# Side-chain swaps in an antibody Fv against a bacterial HNH endonuclease

The starting design is an antibody Fv modelled against a bacterial HNH endonuclease, sitting mainly on CDR-H2 of VH and CDR-L3 of VL. All structures and binding effects here come from structure prediction, not from laboratory measurement.

Target sequence: MSKSRSRGSRGDGGSWSEAEKAAVWRKGDIIAGHDPRIWRSDKCGSKIKWDQYGTLGIYGWEIDHIKPVSRGGGDELSNLQPLHWSNNRSKGDDYPHWRCAS

Starting design: VH: QVQLQQSGPRLVRPSQTLSLTCAISGDSVSSSNVLWSWIRQSPSRGLEWLGRTNYESFWDNDYAVSVKSRITVNPDTSRNQFTLQLNSVTPEDTALYYCARINTYNRRSEKKYTDYWGQGTLVTVSS VL: QSALTQPASVSGSPGQSITISCTGTSSDISKRSIINWYQQHPDKAPKVLLYEDSKRASGVSSRFSGSKSGNTASLTISGLQAEDQADYHCSSISPRIRLVFGGGTKLTVL

Computed backbone of the complex, before any changes:
Amino acid sequence: MSKSRSRGSRGDGGSWSEAEKAAVWRKGDIIAGHDPRIWRSDKCGSKIKWDQYGTLGIYGWEIDHIKPVSRGGGDELSNLQPLHWSNNRSKGDDYPHWRCAS
Amino acid sequence: QVQLQQSGPRLVRPSQTLSLTCAISGDSVSSSNVLWSWIRQSPSRGLEWLGRTNYESFWDNDYAVSVKSRITVNPDTSRNQFTLQLNSVTPEDTALYYCARINTYNRRSEKKYTDYWGQGTLVTVSS
Amino acid sequence: QSALTQPASVSGSPGQSITISCTGTSSDISKRSIINWYQQHPDKAPKVLLYEDSKRASGVSSRFSGSKSGNTASLTISGLQAEDQADYHCSSISPRIRLVFGGGTKLTVL
Repeated sequence: MSKSRSRGSRGDGGSWSEAEKAAVWRKGDIIAGHDPRIWRSDKCGSKIKWDQYGTLGIYGWEIDHIKPVSRGGGDELSNLQPLHWSNNRSKGDDYPHWRCAS
Repeated sequence: QVQLQQSGPRLVRPSQTLSLTCAISGDSVSSSNVLWSWIRQSPSRGLEWLGRTNYESFWDNDYAVSVKSRITVNPDTSRNQFTLQLNSVTPEDTALYYCARINTYNRRSEKKYTDYWGQGTLVTVSS
Repeated sequence: QSALTQPASVSGSPGQSITISCTGTSSDISKRSIINWYQQHPDKAPKVLLYEDSKRASGVSSRFSGSKSGNTASLTISGLQAEDQADYHCSSISPRIRLVFGGGTKLTVL
């Protein structure tokens, strides 16, 4: 497989399907009083907005490999989570312990 | 033409609450993709972002770590304004206070900068 | 406290070029950070000069240019003019979309 990939891509560097994005999105925590199709919370408690996927917007988010690809993590849904882009950068390739952005 | 007009006292005693108001014309405090912010300036600290309020289907806030325990920024949609409250002030809070709009438009243009500033209010914290 | 380091002052003569540096840690300035520059004349609020490292705001002369390399952003003013005498502030957009400012640089035109 490719040795270099963009953060937030599949293990082989490819793009996620809309169905895969939606499935990962549904793993985000529901925020009481907010539409869960539009708003979720990541594992760090950061708010994410569906239509800001792949952006550096205030609510921008990416698909994260819980066990990083560099450490042998795969593309199965159980190994994926939605993260705010700043939390994803803070995590990097750290595993199993990592820190949220401050 | 967006304009930000500040008001509030210029002298506050130590331990009291500093309260400032920023009135908005030419935009709405509930506009999406903007942050309504307070920034202060002093010779010793330079420009220092304090916090913000923003509306994106709900009201959200964020505050600088240095003041997080003492600060509140509140919108007022009926008057189209937002306020700063800074509790338990000390002489180190003496500064020129600005309200400001930070543009966060994230779809087609990445113009993420402070595009409008109030006129500034010099607040002295002294007994 | 400023997280971004700028020189306190810089000077130049009319027609010269000058450069103001803005240095931070990798968490403050990186290739994925957004660096903005603000100009502030005496008794006035700052106004945006450059955004997204090097893009000029509307109405800003092409004499102003910006760059970013490693953990340092730079503002360059070519063809220095008396009207350029002002304070210049860099800022970065830190995680969670917060503003972080440099300490500011006073430019004197001799």

Numbering runs sequentially along each chain, without an antibody scheme. Binder residues carry VH or VL, and unprefixed residues belong to the target.

In CDR-H2, VH N54 and VH D60 hydrogen-bond to target Y59, and VH D60 forms a salt bridge with K47. VH E56 pairs with K49 while lying against W39 and Y59, and VH F58 rests on H34, W39 and K47. In CDR-L3, VL P95 meets A101, VL R96 hydrogen-bonds to the backbone of A101 and S102, and VL I97 sits against I58 and W85. From CDR-L1, VL R32 leans on R89.

Each design is built on and compared with the best so far, which we call the baseline.

## VH D60Y

The binder with VH D60Y is predicted to be a weaker hit than the baseline. Tyrosine cannot replace the aspartate's salt bridge to K47, and its ring needs more room beside Y59. The variant has no reliable placement on the target, so that explanation is inferred from the old contacts.

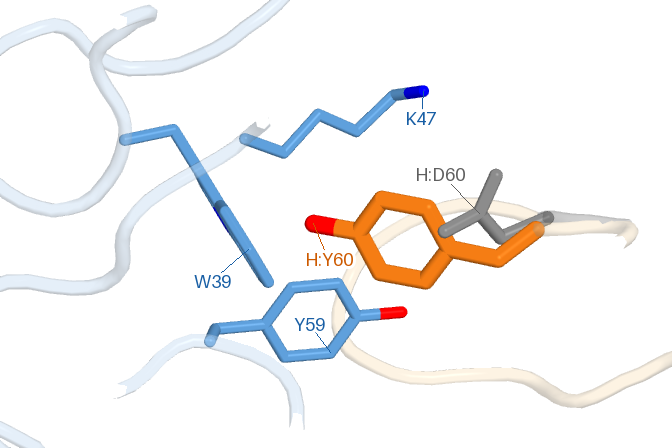
VH D60Y laid onto the baseline pose, with the old side chain gray, the new one orange, and target W39, K47 and Y59 blue. These views use one predicted model apiece and draw its polar contacts as dashes; only those that persist from model to model count as bonds in the text.

## VH D60G

VH D60G makes predicted binding weaker. Glycine offers no side chain to K47 or Y59 and may loosen CDR-H2, and the model cannot place this Fv with confidence. Since glycine adds no bulk, crowding alone seems unlikely to explain the position's sensitivity.

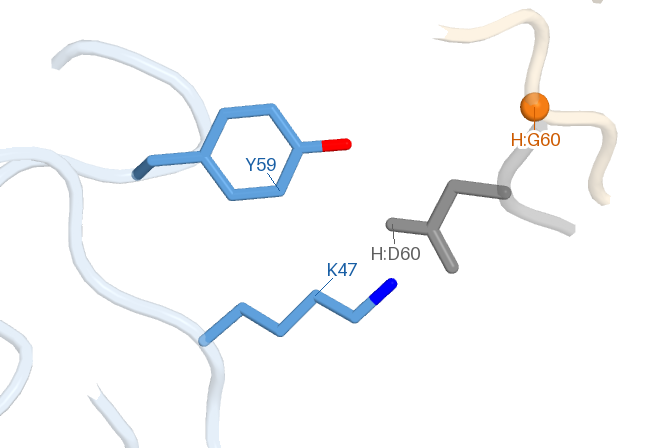
VH D60G beside target K47 and Y59.

## VH D60L

For VH D60L, computed binding to the target is lower. Leucine branches much as aspartate does, but its side chain can form neither a salt bridge nor a hydrogen bond. No dependable pose emerges, and the likely lesson is that shape cannot stand in for the carboxylate.

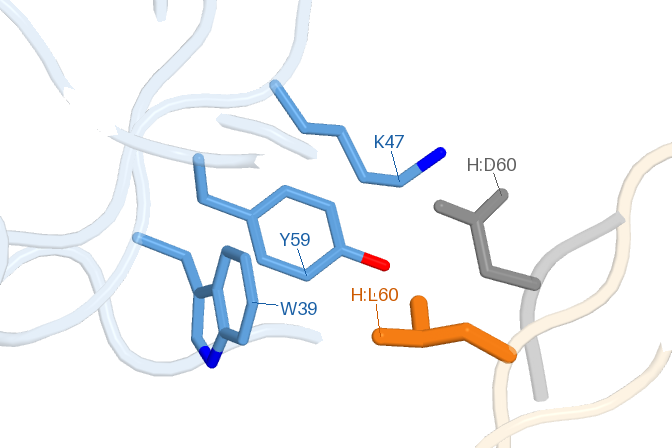
VH D60L with target W39, K47 and Y59.

## VH E56I and VH N106R

The predicted verdict on VH E56I with VH N106R is an equivalent binder. The isoleucine keeps the packing against W39, K49 and Y59 but gives up the salt bridge. In CDR-H3, VH N106 only grazes T55 and G57, and its replacement finds no lasting partner. The Fv shifts, bringing VL P95 against W85. The lost bridge may be dispensable or compensated; neither swap is kept.

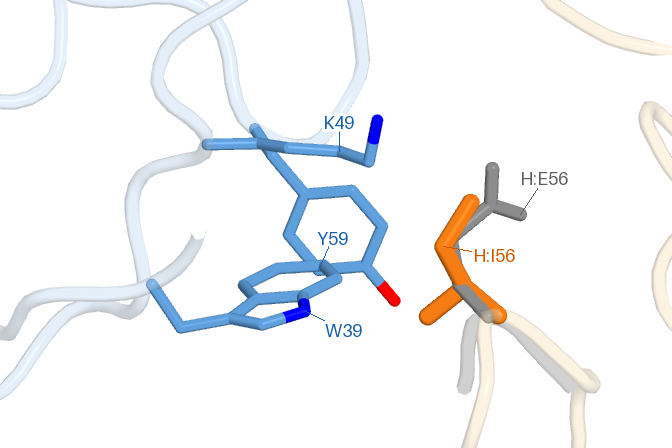
VH E56I among target W39, K49 and Y59.

## VH D60R

With VH D60R, the binder is modelled as a weaker hit than the baseline. Arginine puts a long, positive side chain where an acid pairs with K47, so attraction plausibly becomes repulsion. Its actual contacts cannot be read, because the docking is uncertain.

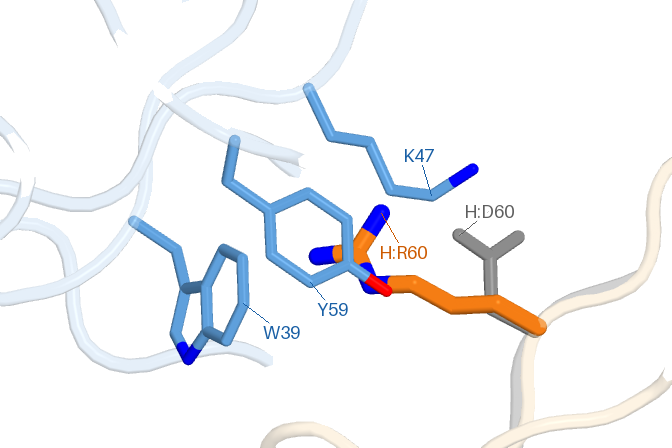
VH D60R overlaid on the baseline pose, with target W39, K47 and Y59.

## VH D60M and VL R98N

Together, VH D60M and VL R98N weaken predicted binding. Methionine removes the carboxylate serving K47 and Y59, while asparagine replaces a CDR-L3 arginine that just brushes S102. The complex is poorly defined. Losing VH D60 could account for the result, given the single swaps there, but the VL contribution is not isolated.

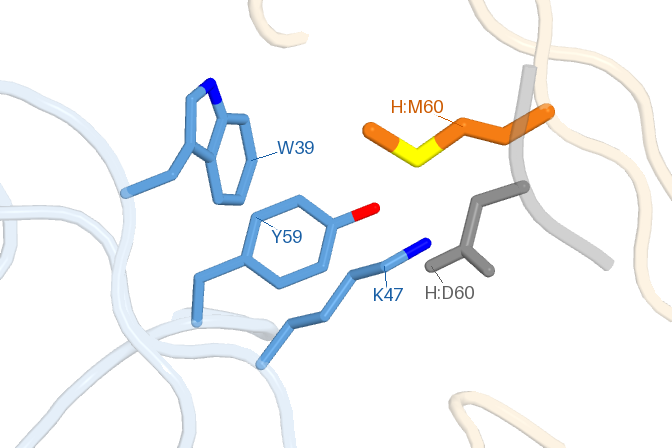
VH D60M near target W39, K47 and Y59.

## VH R52Y and VL I97L

For VH R52Y with VL I97L, binding is expected to be lower. VH R52, in CDR-H2, has only marginal contact with I58, whereas VL I97 fits against I58 and W85. Leucine's different branching could spoil that fit, or the tyrosine could disturb CDR-H2. Without a trustworthy pose or separate swaps, we cannot tell which.

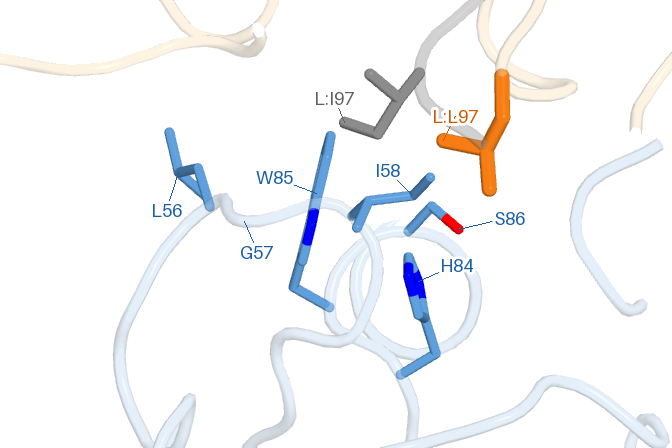
VL I97L laid onto the baseline pose, with target L56, G57, I58, H84, W85 and S86.

## VH F58R

The VH F58R variant is judged an equivalent binder in the prediction. Phenylalanine lies across H34, W39 and K47; arginine stays against H34 and hydrogen-bonds to it and to the G33 backbone. As the pose moves, VL I34 gains contact with L56, but VH N54 loses its bond to Y59 and VL R32 leaves R89. Gains and losses appear to cancel, and the phenylalanine stays.

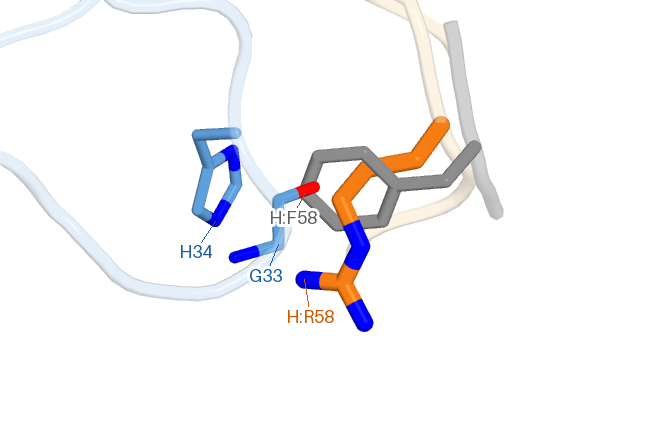
VH F58R by target G33 and H34, with the old binder laid onto the new pose.

## VH E56R and VL R32E

Combining VH E56R and VL R32E makes modelled binding weaker. Both reverse a charge: the first puts a cation where glutamate pairs with K49, and the second puts an acid where arginine rests on R89. Repulsion from K49 is the more obvious suspect, since an acid might suit R89, but the swaps come together and yield no convincing pose.

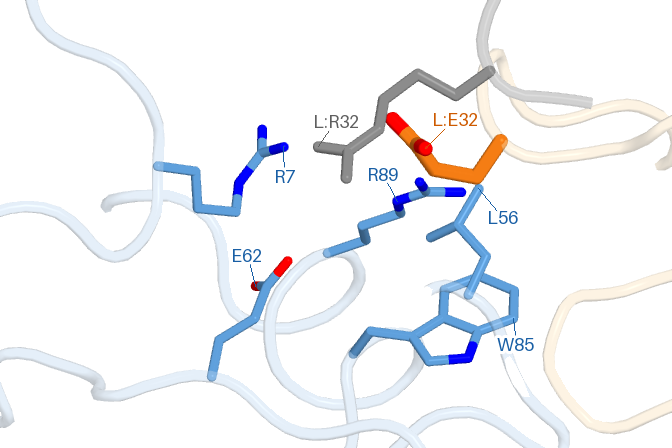
VL R32E overlaid on the baseline pose, with target R7, L56, E62, W85 and R89.

## VH N54D

For VH N54D, predicted binding is lower. The amide that hydrogen-bonds to Y59 becomes a carboxylate of similar size, and the Fv no longer docks reliably. Aspartate can still accept a hydrogen bond, so the old contact does not fully explain this. Perhaps this particular baseline tolerates extra charge in CDR-H2 poorly.

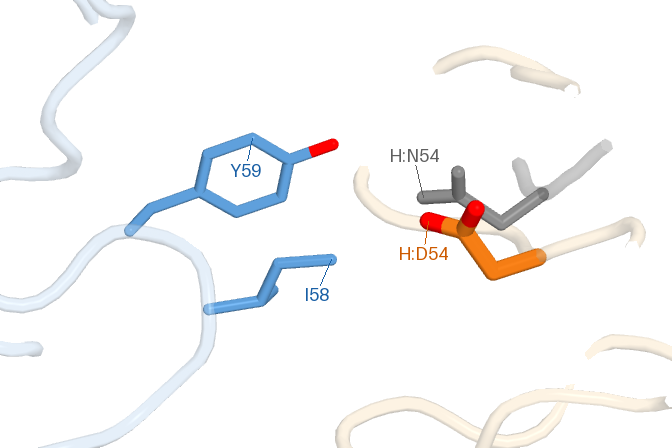
VH N54D beside target I58 and Y59.

## VH N54D and VL R96K

The computed verdict on VH N54D with VL R96K is an impaired binder. Alongside the change at Y59, lysine replaces the arginine bonded to the backbone of A101 and S102, offering less reach and fewer donors. The placement is uncertain, and because VH N54D alone already hurts this baseline, the lysine's own effect is unknown.

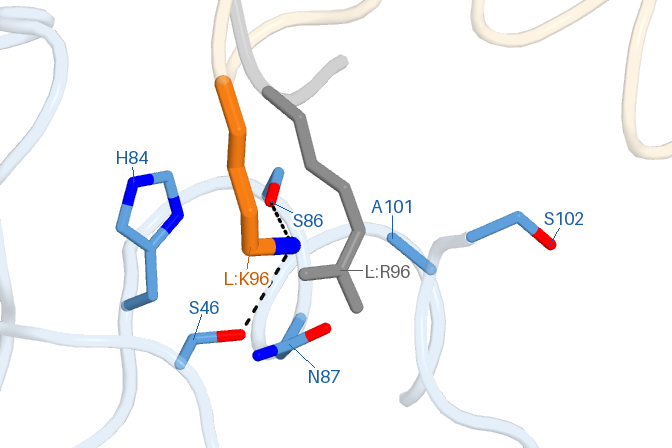
VL R96K with target S46, H84, S86, N87, A101 and S102.

## VH N54D and VL I97V

The binder carrying VH N54D and VL I97V is predicted to be a weaker hit than the baseline. Valine keeps isoleucine's branching but is a carbon shorter, which could loosen the fit against I58 and W85. There is no firm pose to check, and VH N54D may again be explanation enough.

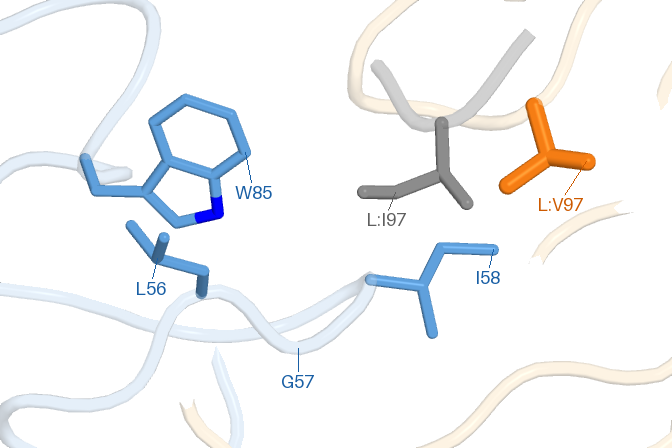
VL I97V near target L56, G57, I58 and W85.

## VH K112Y

VH K112Y makes predicted binding much stronger. The CDR-H3 lysine only skims L56 and G57. Tyrosine hydrogen-bonds to the backbone of L56, G57 and I58 and settles against W85. Elsewhere, VH R107 gains contact with Q52 and G57, and VL P95 with S90.

Tyrosine probably suits this spot because it combines a rigid aromatic face for the tryptophan with a hydroxyl for the loop's exposed backbone. As the only swap, it earns the credit, and this design becomes the baseline.

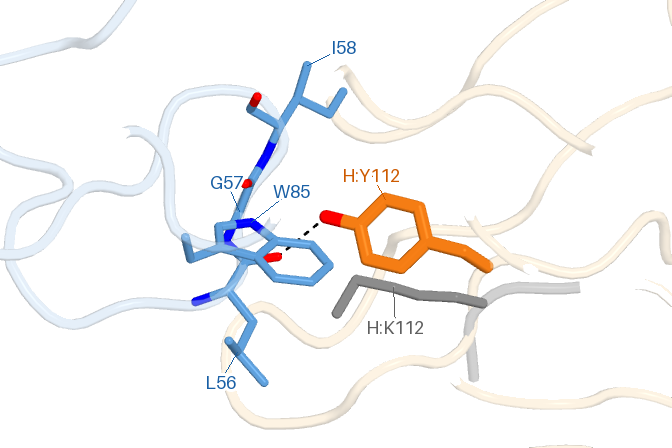
VH K112Y with target L56, G57, I58 and W85, the old binder laid onto the new pose.

## VH S57D and VL S94A

For VH S57D with VL S94A, computed binding is higher. VH S57 has no consistent target partner, while aspartate at that CDR-H2 position forms a salt bridge with K49. In CDR-L3, VL S94 lightly touches S86 and S102, and alanine retains only the touch on S86. The new bridge is a plausible cause, but neither swap is tested alone. Both join VH K112Y in the baseline.

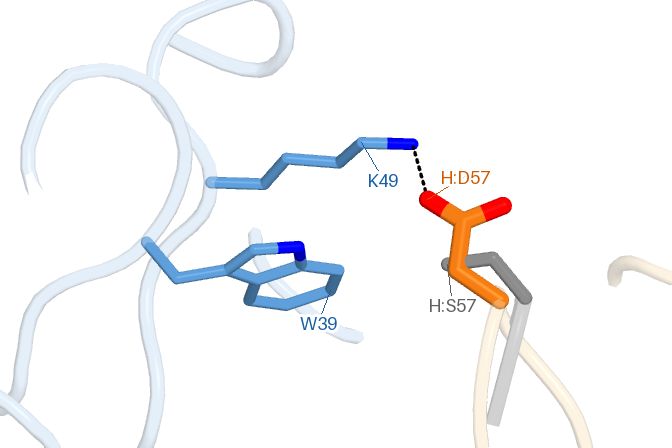
VH S57D beside target W39 and K49.

## VH N54D and VL S27Q

The variant with VH N54D and VL S27Q comes out as an equivalent binder in the model. Here the aspartate keeps the hydrogen bond to Y59, while the CDR-L1 glutamine loses serine's faint contact with S90. The pose shifts so that VH R108 bonds to the D51 backbone and meets T55, and VL R32 approaches the like charge of R89. VH D57 loses its bridge to K49, VH T104 leaves I58, and VH Y112 comes off W85.

The cost of VH N54D therefore seems to depend on context, perhaps cushioned by a better-engaged CDR-H3. Neither swap is carried forward.

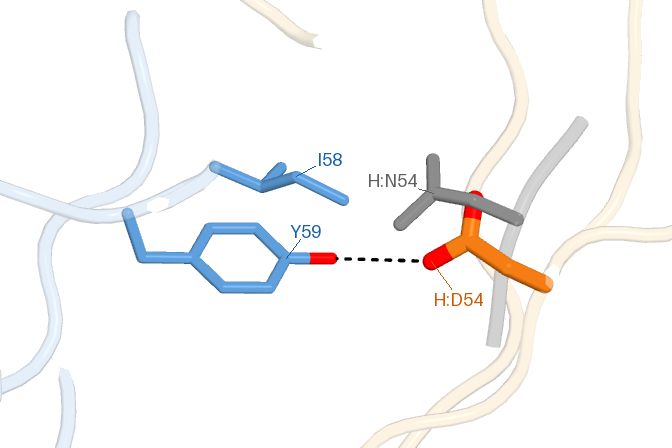
VH N54D with target I58 and Y59.

## VH E56D

With VH E56D, the binder is predicted to be a hit comparable to the baseline. The shorter acid preserves both the packing against W39 and Y59 and the salt bridge to K49. Neighboring VH D57 loses its own bridge, which suggests that K49 is adequately served without it. The glutamate is retained.

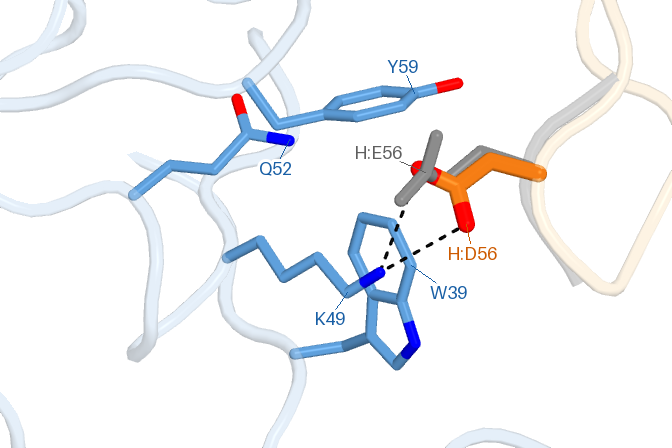
VH E56D among target W39, K49, Q52 and Y59.

## VH E110L

VH E110L leaves expected binding about the same. This CDR-H3 glutamate rests against L56, and leucine keeps that contact while also reaching W85. A hydrophobic side chain looks well matched to those neighbors, so the contacts do not explain the lack of a gain. The baseline is unchanged.

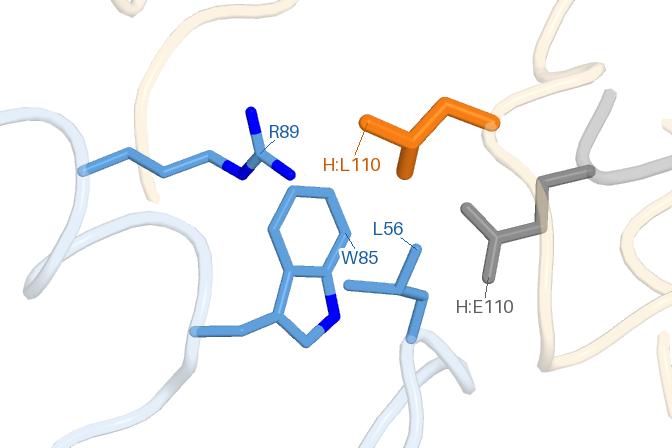
VH E110L with target L56, W85 and R89, the old binder laid onto the new pose.

## The resulting design and what the target favors

The best design overall carries VH K112Y, VH S57D and VL S94A. Its predicted binding ranks far above the start, although the modelled interface is only moderately confident.

Final design: VH: QVQLQQSGPRLVRPSQTLSLTCAISGDSVSSSNVLWSWIRQSPSRGLEWLGRTNYEDFWDNDYAVSVKSRITVNPDTSRNQFTLQLNSVTPEDTALYYCARINTYNRRSEKYYTDYWGQGTLVTVSS VL: QSALTQPASVSGSPGQSITISCTGTSSDISKRSIINWYQQHPDKAPKVLLYEDSKRASGVSSRFSGSKSGNTASLTISGLQAEDQADYHCSSIAPRIRLVFGGGTKLTVL

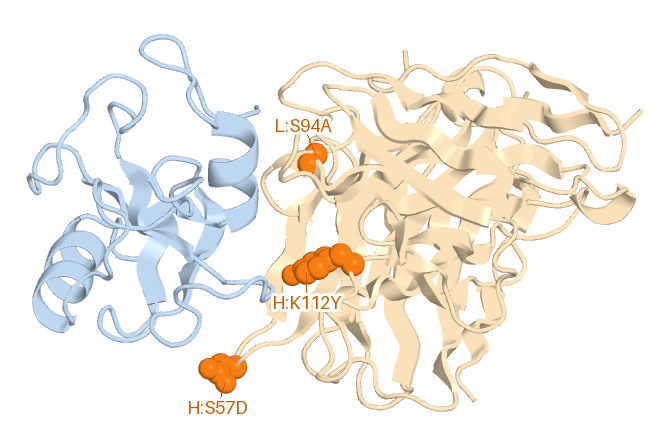
The whole final complex, with the target pale blue, the binder pale orange and the side chains that differ from the start as orange spheres.

The predictions most clearly favor tyrosine at VH 112, which in the final model bonds to the backbone of L56 and G57 and lies against W85. Nonpolar packing surrounds it: VH L35 and VH T104 meet I58, VL I34 meets W85, and VL I97 spans I58, H84 and W85. VL R96 and VL R98 add hydrogen bonds to the target backbone at C44 and S102, respectively.

Opposite the strand lysines K47 and K49, the predictions favor an acidic CDR-H2. VH 60 is best left as aspartate, serving K47 and Y59, and aspartate at VH 57 is favored in company with alanine at VL 94. VH 54 is safest as a neutral asparagine. There is more latitude at VH 56, where either acid works, as does isoleucine in a paired swap, all preserving contact with W39 and Y59. VH 58 accepts arginine and VH 110 accepts leucine, without predicted benefit.

The predictions argue against removing the VH D60 carboxylate, whatever the size of the replacement, and against putting arginine opposite the lysines at VH 60 or, less certainly, VH 56. They give no reason to reshape VL I97, although the evidence there comes only from paired swaps. What they favor is a binder that keeps its acids on the lysines while an aromatic, hydrogen-bonding side chain engages both W85 and the adjacent loop.